Biochemist: A phenylalanine on a helix stands out at this site on a bacterial polymerase beta nucleotidyltransferase domain-containing protein. The target sequence is: MTRQNIKQIAERYKLALIGNNIPVNAIYLFGSYAKGSPRPGSDIDFCVVSNIFGKDDFKEMVIINQIAKRVAPEIEAFPIAEKELKNRSNPFIKEALRTGERLL

The starting minibinder is: MLSKEERERRKEFYLEILKPLVRMYYVLMSVDSSDPFIRKARDETKEGIKRATNEIIELEDQE

The two are predicted to dock like this:
Amino acid sequence: MTRQNIKQIAERYKLALIGNNIPVNAIYLFGSYAKGSPRPGSDIDFCVVSNIFGKDDFKEMVIINQIAKRVAPEIEAFPIAEKELKNRSNPFIKEALRTGERLL
Amino acid sequence: MLSKEERERRKEFYLEILKPLVRMYYVLMSVDSSDPFIRKARDETKEGIKRATNEIIELEDQE
């Protein structure tokens, strides 16, 4: 799976999210593909940033992964509320942004 | 063929599993990733998140 292919998947995923009334402020790549150590069968790990997230993180996780399955089954997505990007005390956001890469 | 009430009950069950797994994963993400034990725990926790999420998605798709 090339870096260019992952960016194309992220673009398709963004369009699908928007088509389902989920605005997308950013998509970050993290995990094994961002670290350059993917194995066969590795998921493509995305953080999806939206200003409508933050009401029910777990239902938001379900919805964005349901959409992801229609784009590419390799996607595993985690929702991030846009306001939480500045929250340096959230260890997931801090580590994902530190080790990850903004694709969109 | 599950009833609507049974589908909602099962979705709630998987949500209750999903919550602690996500919180554990967030903690494990903040620890030094070079430790093989921590890497394994992160991978297993992430797989658990994936499985619980997929169970909820399958129940949603049964409409």
């Amino acid at each position: 799976m090339t870096r260019q292919n992952i960016k194309q998947i992220a673009e398709r995923y963004k369009l699908a999210l928007i088509g389902n009334n989920i605005p997308v402020n950013a998509i970050y790549l993290f995990g094994s593909y961002a670290k350059g150590s993917p194995r066969p069968g590795s998921d493509i790990d995305f953080c999806v940033v939206s200003n409508i997230f933050g009401k029910d993180d777990f239902k938001e996780m379900v919805i964005i992964n349901q959409i992801a399955k229609r784009v590419a089954p390799e996607i595993e997505a985690f929702p991030i509320a846009e306001k939480e990007l500045k929250n340096r005390s959230n260890p997931f956001i801090k580590e994902a942004l530190r080790t990850g890469e903004r694709l969109l | 063929m599950l009833s609507k009430e049974e589908r909602e009950r099962r979705k709630e069950f998987y949500l209750e599993i999903l919550k602690p797994l996500v919180r554990m994963y967030y903690v494990l993400m903040s620890v030094d990733s070079s430790d093989p034990f921590i890497r394994k725990a992160r991978d297993e926790t992430k797989e658990g998140i994936k499985r619980a999420t997929n169970e909820i998605i399958e129940l949603e798709d049964q409409e």

How do they meet?

Structural biologist: That residue, Phe58, lies against the binder's first helix, which also reaches target Met61, Phe78, Phe92 and Phe30. The second helix covers target Val62, Asn65, Gln66 and Lys69, and meets an acidic patch of Asp43, Asp45 and Glu76. All structures and outcomes here are computed, not measured.

Biochemist: Taking the best design so far as the parent each time, what does Val31→Ile do?

Structural biologist: Binder Val31 sits in the loop between the helices, with no lasting target contact. The mutation is predicted to be neutral. Isoleucine finds no partner either, which probably explains the indifference, and valine stays.

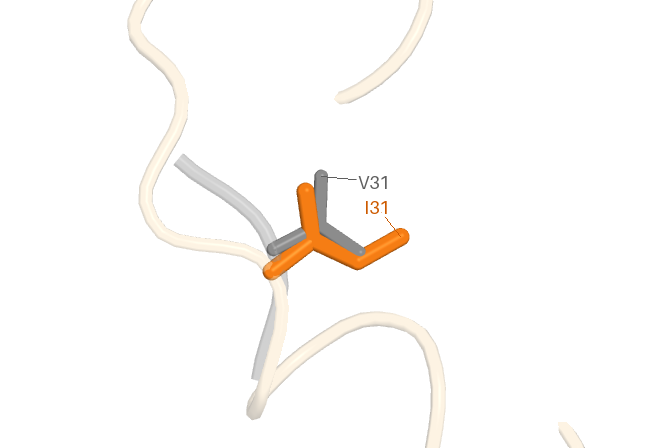
Val31→Ile, with the old side chain gray and the new one orange; target residues, blue in close-ups, are too distant to appear here. In every panel, a dashed line is a polar contact in that particular model; the discussion ignores those that don't recur across predictions.

Biochemist: What about Ile57→Thr?

Structural biologist: Ile57, on the binder's second helix, rests against target Asn65, Gln66 and Lys69. Predicted affinity decreases sharply, and the variant cannot be placed reliably on the target. Those polar neighbors also have hydrocarbon segments, which may need isoleucine's particular size and shape to cover them.

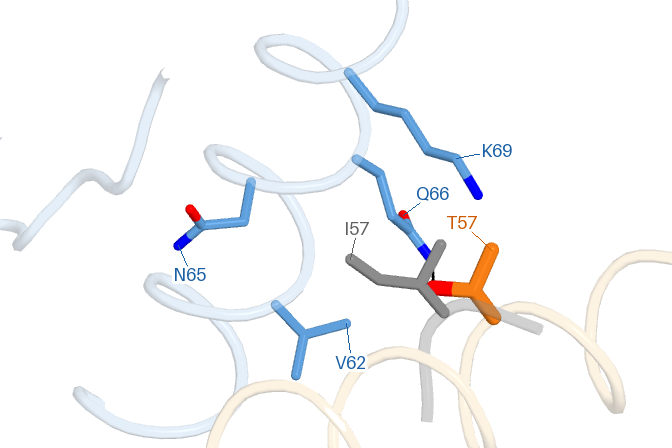
Ile57→Thr beside target Val62, Asn65, Gln66 and Lys69.

Biochemist: And Thr53→Leu, one turn earlier?

Structural biologist: Binder Thr53 touches target Val62 and Asn65. This variant ranks better and becomes the parent. Leucine keeps both contacts and adds target Met61, although binder Leu18 loses its contact with Phe58. A longer, nonpolar side chain plausibly fills the space beside this hydrophobic stretch more fully.

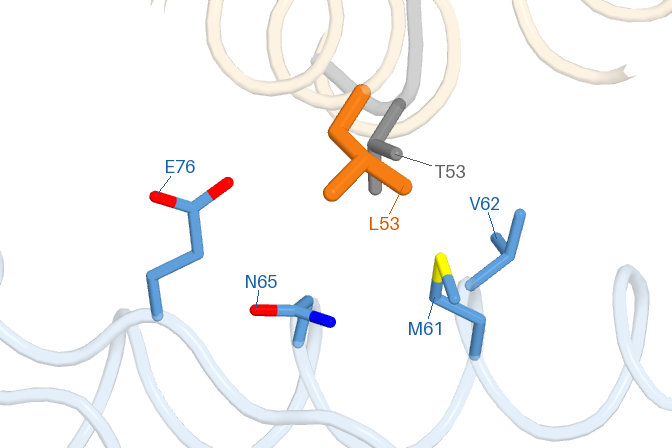
Thr53→Leu with target Met61, Val62, Asn65 and Glu76.

Biochemist: How does Ile56→Phe fare?

Structural biologist: Ile56, also on the second helix, leans on target Val62. The mutation is predicted to be strongly deleterious, and no dependable bound arrangement emerges. I suspect that the space suits a compact aliphatic group and cannot take a rigid ring.

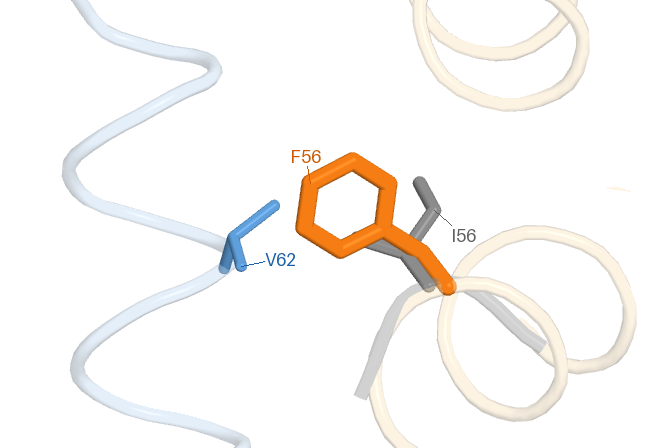
Ile56→Phe next to target Val62.

Biochemist: What happens with Lys19→Phe on the first helix?

Structural biologist: Binder Lys19 lies against target Phe58. The modelled interaction gets much weaker, leaving no trustworthy structure to inspect. Pairing two rings sounds attractive, but lysine may supply a useful combination: a hydrocarbon stem against the target and a charged tip that is comfortable in water.

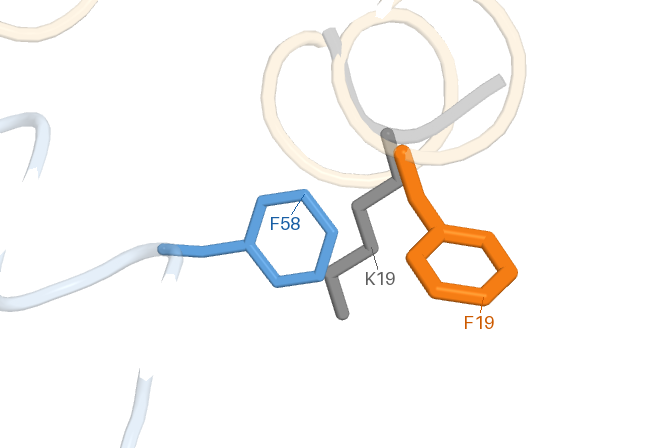
Lys19→Phe beside target Phe58.

Biochemist: And Lys46→Ile?

Structural biologist: In the parent, Lys46 on the second helix forms salt bridges with target Asp45 and Glu76, and also lies along Glu76. The variant ranks far worse, with its placement uncertain. Isoleucine has neither the charge nor the reach of lysine, so it probably leaves those carboxylates without a partner.

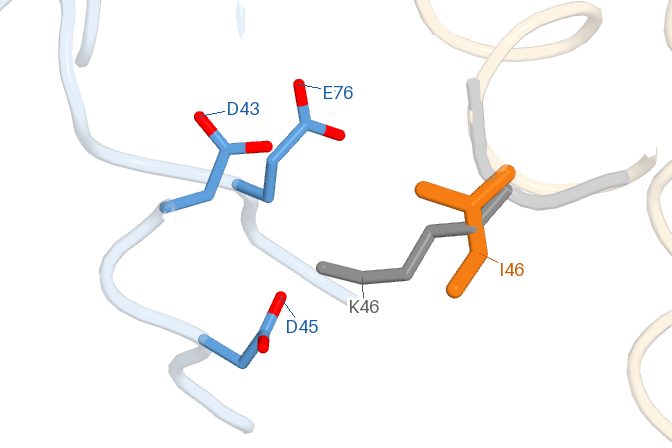
Lys46→Ile with target Asp43, Asp45 and Glu76.

Biochemist: What does Lys19→Met do?

Structural biologist: It replaces the same binder lysine that touches target Phe58, and it is predicted to be very harmful. No reliable complex emerges. Methionine is flexible and close to lysine in length, so both mutations here suggest that losing the charged tip matters. The contacts show no salt bridge that would explain why.

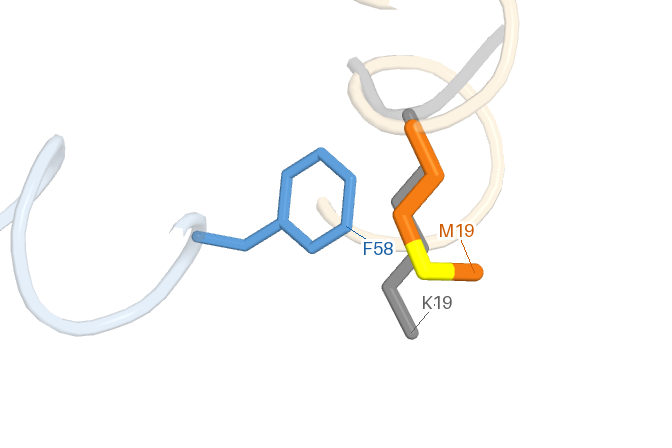
Lys19→Met next to target Phe58.

Biochemist: How about Tyr25→Val?

Structural biologist: Tyr25, on the binder's first helix, meets target Phe78. There is a large decrease in predicted affinity. Valine still touches Phe78, but binder Met29 loses target Glu95, Leu53 loses Met61, and Ile57 loses Asn65. The large ring may help seat both helices, and valine is also a relatively poor helix former.

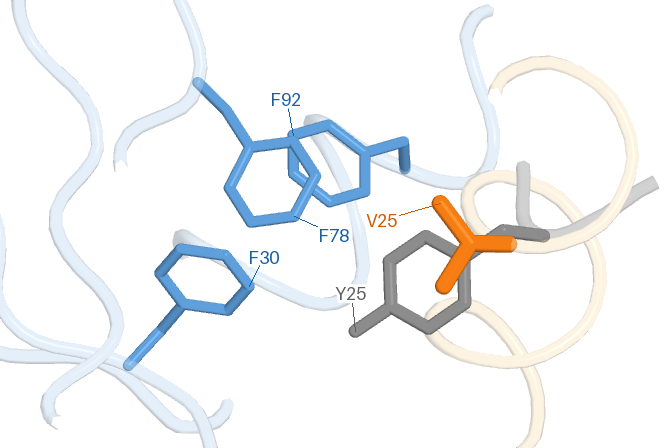
Tyr25→Val among target Phe30, Phe78 and Phe92.

Biochemist: What comes of Met29→Phe?

Structural biologist: Near the end of the first helix, Met29 contacts target Phe30, Phe92 and Glu95. The modelled interaction gets stronger, and the mutation joins Leu53 in the parent. Phenylalanine retains those neighbors and adds target Ala96. Its broad, flat ring likely fits this aromatic corner better than a flexible methionine.

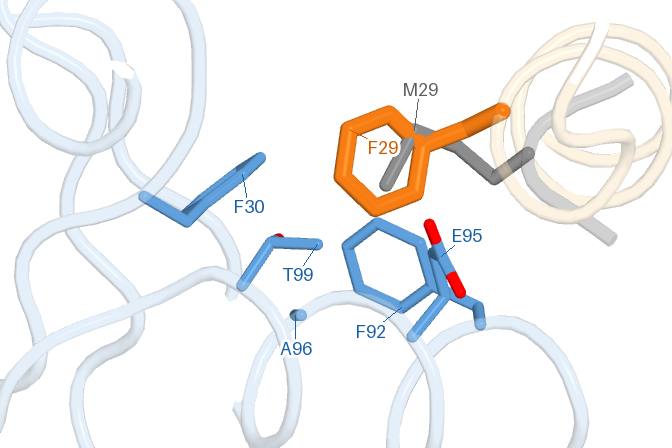
Met29→Phe with target Phe30, Phe92, Glu95, Ala96 and Thr99.

Biochemist: And Leu18→Phe?

Structural biologist: Leu18, on the first helix, only grazes target Val62 in this parent. The variant ranks worse, so leucine stays. The ring reaches target Phe58, Met61 and Val62, but binder Leu53 loses Met61. The two side chains may compete for the same surface, with new contacts displacing a better fit.

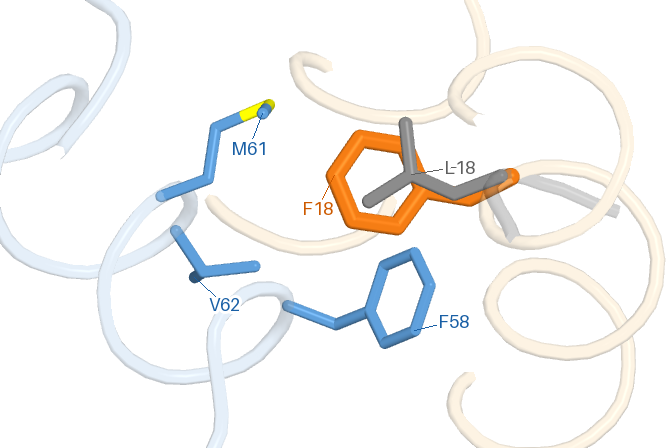
Leu18→Phe beside target Phe58, Met61 and Val62.

Biochemist: What about Leu15→Tyr?

Structural biologist: Leu15, a turn earlier on that helix, just brushes target Phe58 and Val62. This mutation is predicted to be beneficial and is carried forward with Phe29 and Leu53. Tyrosine settles against target Phe58, Lys59 and Val62, apparently spanning a gap that leucine is too short to close.

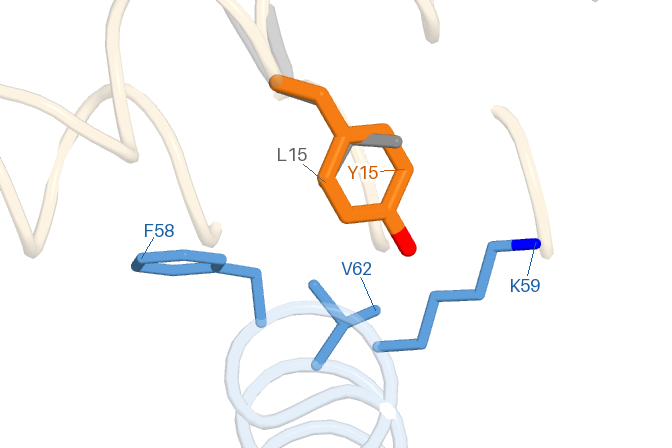
Leu15→Tyr with target Phe58, Lys59 and Val62.

Biochemist: How does Ser34→Asp compare?

Structural biologist: Ser34 is in the binder's loop and has no persistent partner on the target. Predicted affinity is essentially unchanged, and the parent stands. Aspartate also stays clear of the target, so its charge presumably faces water.

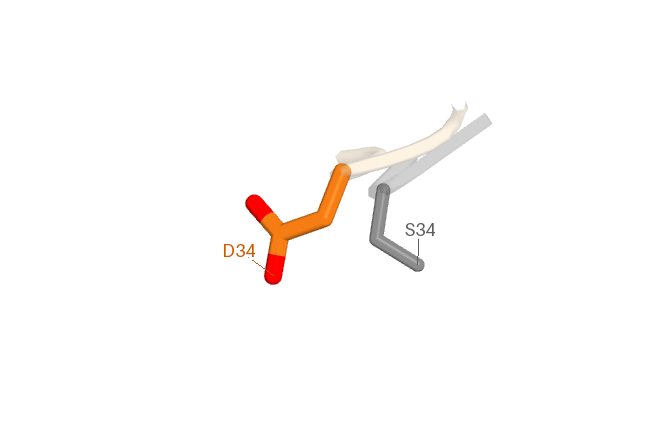
Ser34→Asp, with no target residue near enough to draw.

Biochemist: And Asp61→Glu?

Structural biologist: Asp61, near the end of the binder's second helix, hydrogen bonds to target Gln66. The mutation is predicted to be harmless, but brings no gain and is not kept. Glutamate makes only glancing contact with Gln66. That hydrogen bond may be worth little, since water can satisfy exposed polar groups.

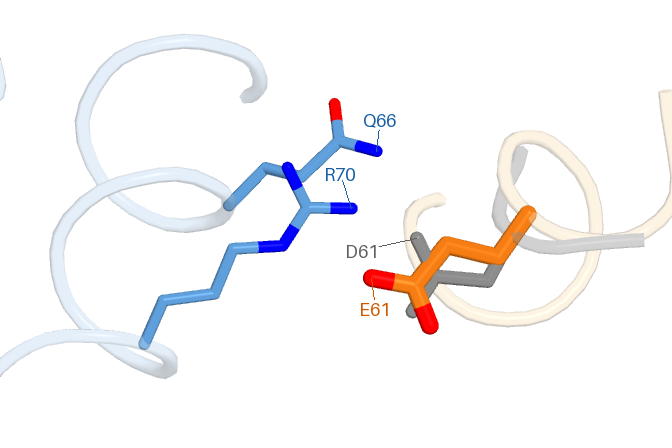
Asp61→Glu near target Gln66 and Arg70.

Biochemist: What does Val31→Ile do in the current parent?

Structural biologist: The loop valine still has no steady hold on the target. The variant ranks about the same and is set aside. Isoleucine again makes no lasting contact, suggesting that the retained mutations have not drawn this position into the interface.

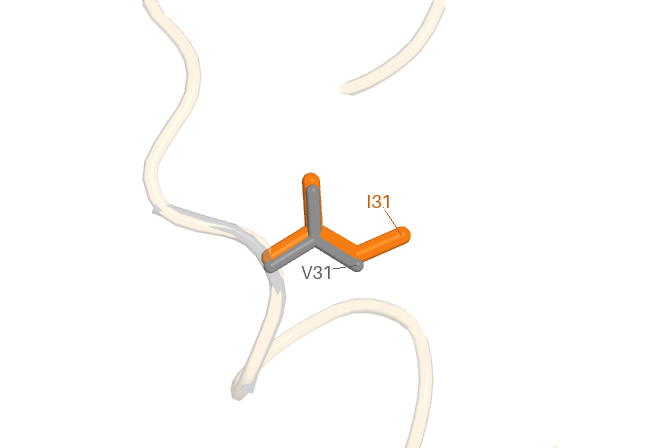
Val31→Ile, with no target residue within drawing distance.

Biochemist: What about Ile56→Pro?

Structural biologist: Binder Ile56 still sits against target Val62. Predicted affinity decreases steeply, and there is no credible bound arrangement. Proline lacks the backbone hydrogen bond donor that a helix needs and may distort it. Taken with the phenylalanine variant, this suggests that both side-chain fit and helix geometry matter here.

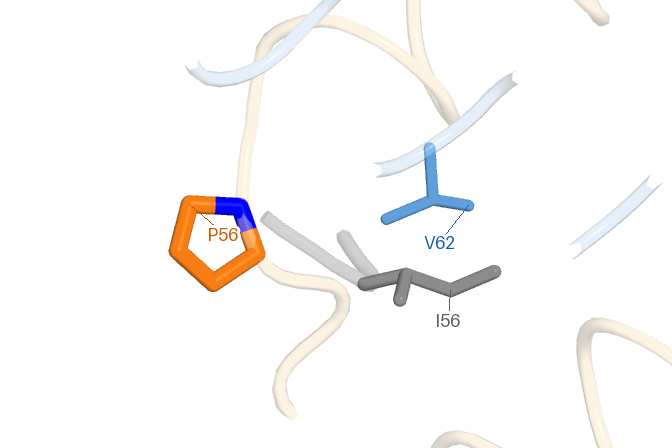
Ile56→Pro, laid onto the parent's pose, beside target Val62.

Biochemist: How does Val22→Leu fare?

Structural biologist: Val22, on the first helix, nestles against target Phe58 and Met61. The modelled interaction gets weaker. Leucine keeps Phe58 but trades Met61 for Phe78. Binder Tyr26 loses target Phe78, Tyr25 gains Phe92, and Phe29 exchanges Phe30 and Ala96 for Pro91. Binder Glu47 also approaches the like-charged target Asp43. The extra bulk seems to shift the binder on its site.

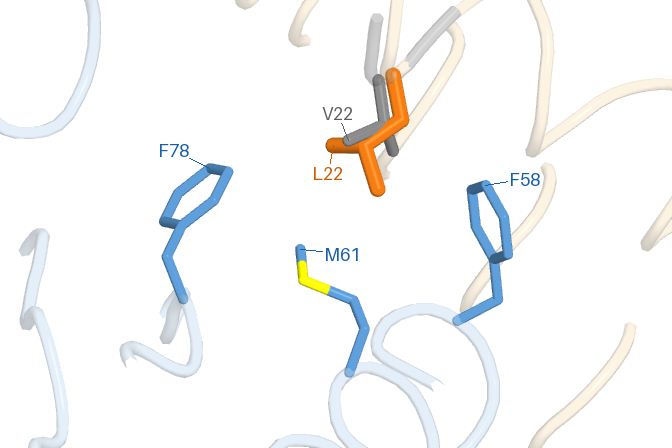
Val22→Leu with target Phe58, Met61 and Phe78.

Biochemist: And Ile57→Leu?

Structural biologist: The parent's Ile57 contacts target Asn65, Gln66 and Lys69. Its isomer is predicted to be highly deleterious. Leucine keeps those neighbors, yet binder Tyr26 loses target Phe78, and Phe29 leaves Phe30 and Ala96 for Pro91. Binder Tyr25 and Lys46 gain target Phe92 and Phe78, respectively. Different branching may tilt the binder. Since threonine also fares badly, neither hydrophobicity nor branching alone seems sufficient.

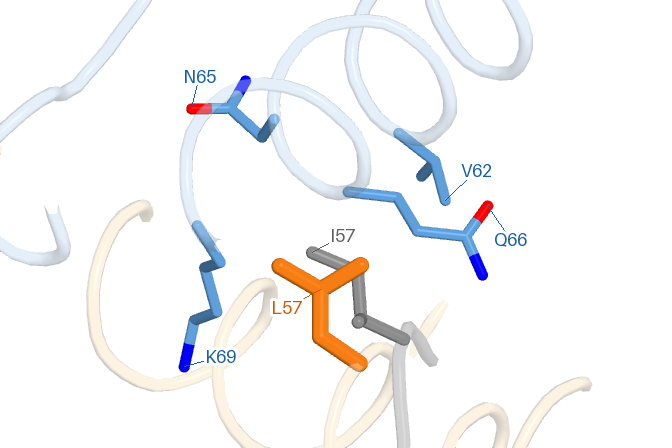
Ile57→Leu beside target Val62, Asn65, Gln66 and Lys69.

Biochemist: Which design is best overall?

Structural biologist: Leu15→Tyr/Met29→Phe/Thr53→Leu, which ranks far better than the start and has a confidently predicted interface. Its sequence is: MLSKEERERRKEFYYEILKPLVRMYYVLFSVDSSDPFIRKARDETKEGIKRALNEIIELEDQE

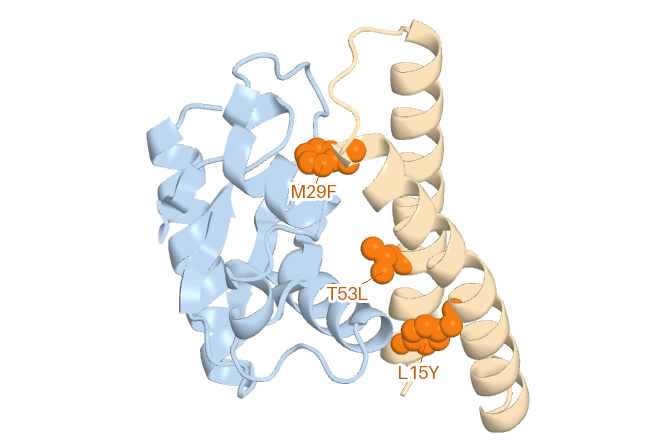
The whole final complex, with the target pale blue, the binder pale orange and the side chains of Leu15→Tyr/Met29→Phe/Thr53→Leu as orange spheres.

Biochemist: So what does this target want from a binder?

Structural biologist: The predictions favor fuller coverage of two hydrophobic areas. Along the target helix bearing Phe58, Met61 and Val62, they favor an aromatic Tyr15 and an aliphatic Leu53 on the binder. At the cluster of target Phe30, Phe78 and Phe92, they favor rings at binder positions 25 and 29, with Tyr26 also in contact. The acidic patch appears to want positive charge: binder Lys46 bridges to Asp43, Asp45 and Glu76 in the final model, and Lys50, which no variant tests, also pairs with Asp43.

They also favor keeping the binder's Lys19, the small Val22, and the isoleucines at 56 and 57. Avoid nonpolar replacements for Lys19 or Lys46, extra bulk at 18 or 22, and a ring or proline at 56. The mutations in the loop and at Asp61 make little predicted difference. Larger side chains appear to help where they reach more of the target while leaving its main contacts with the binder in place.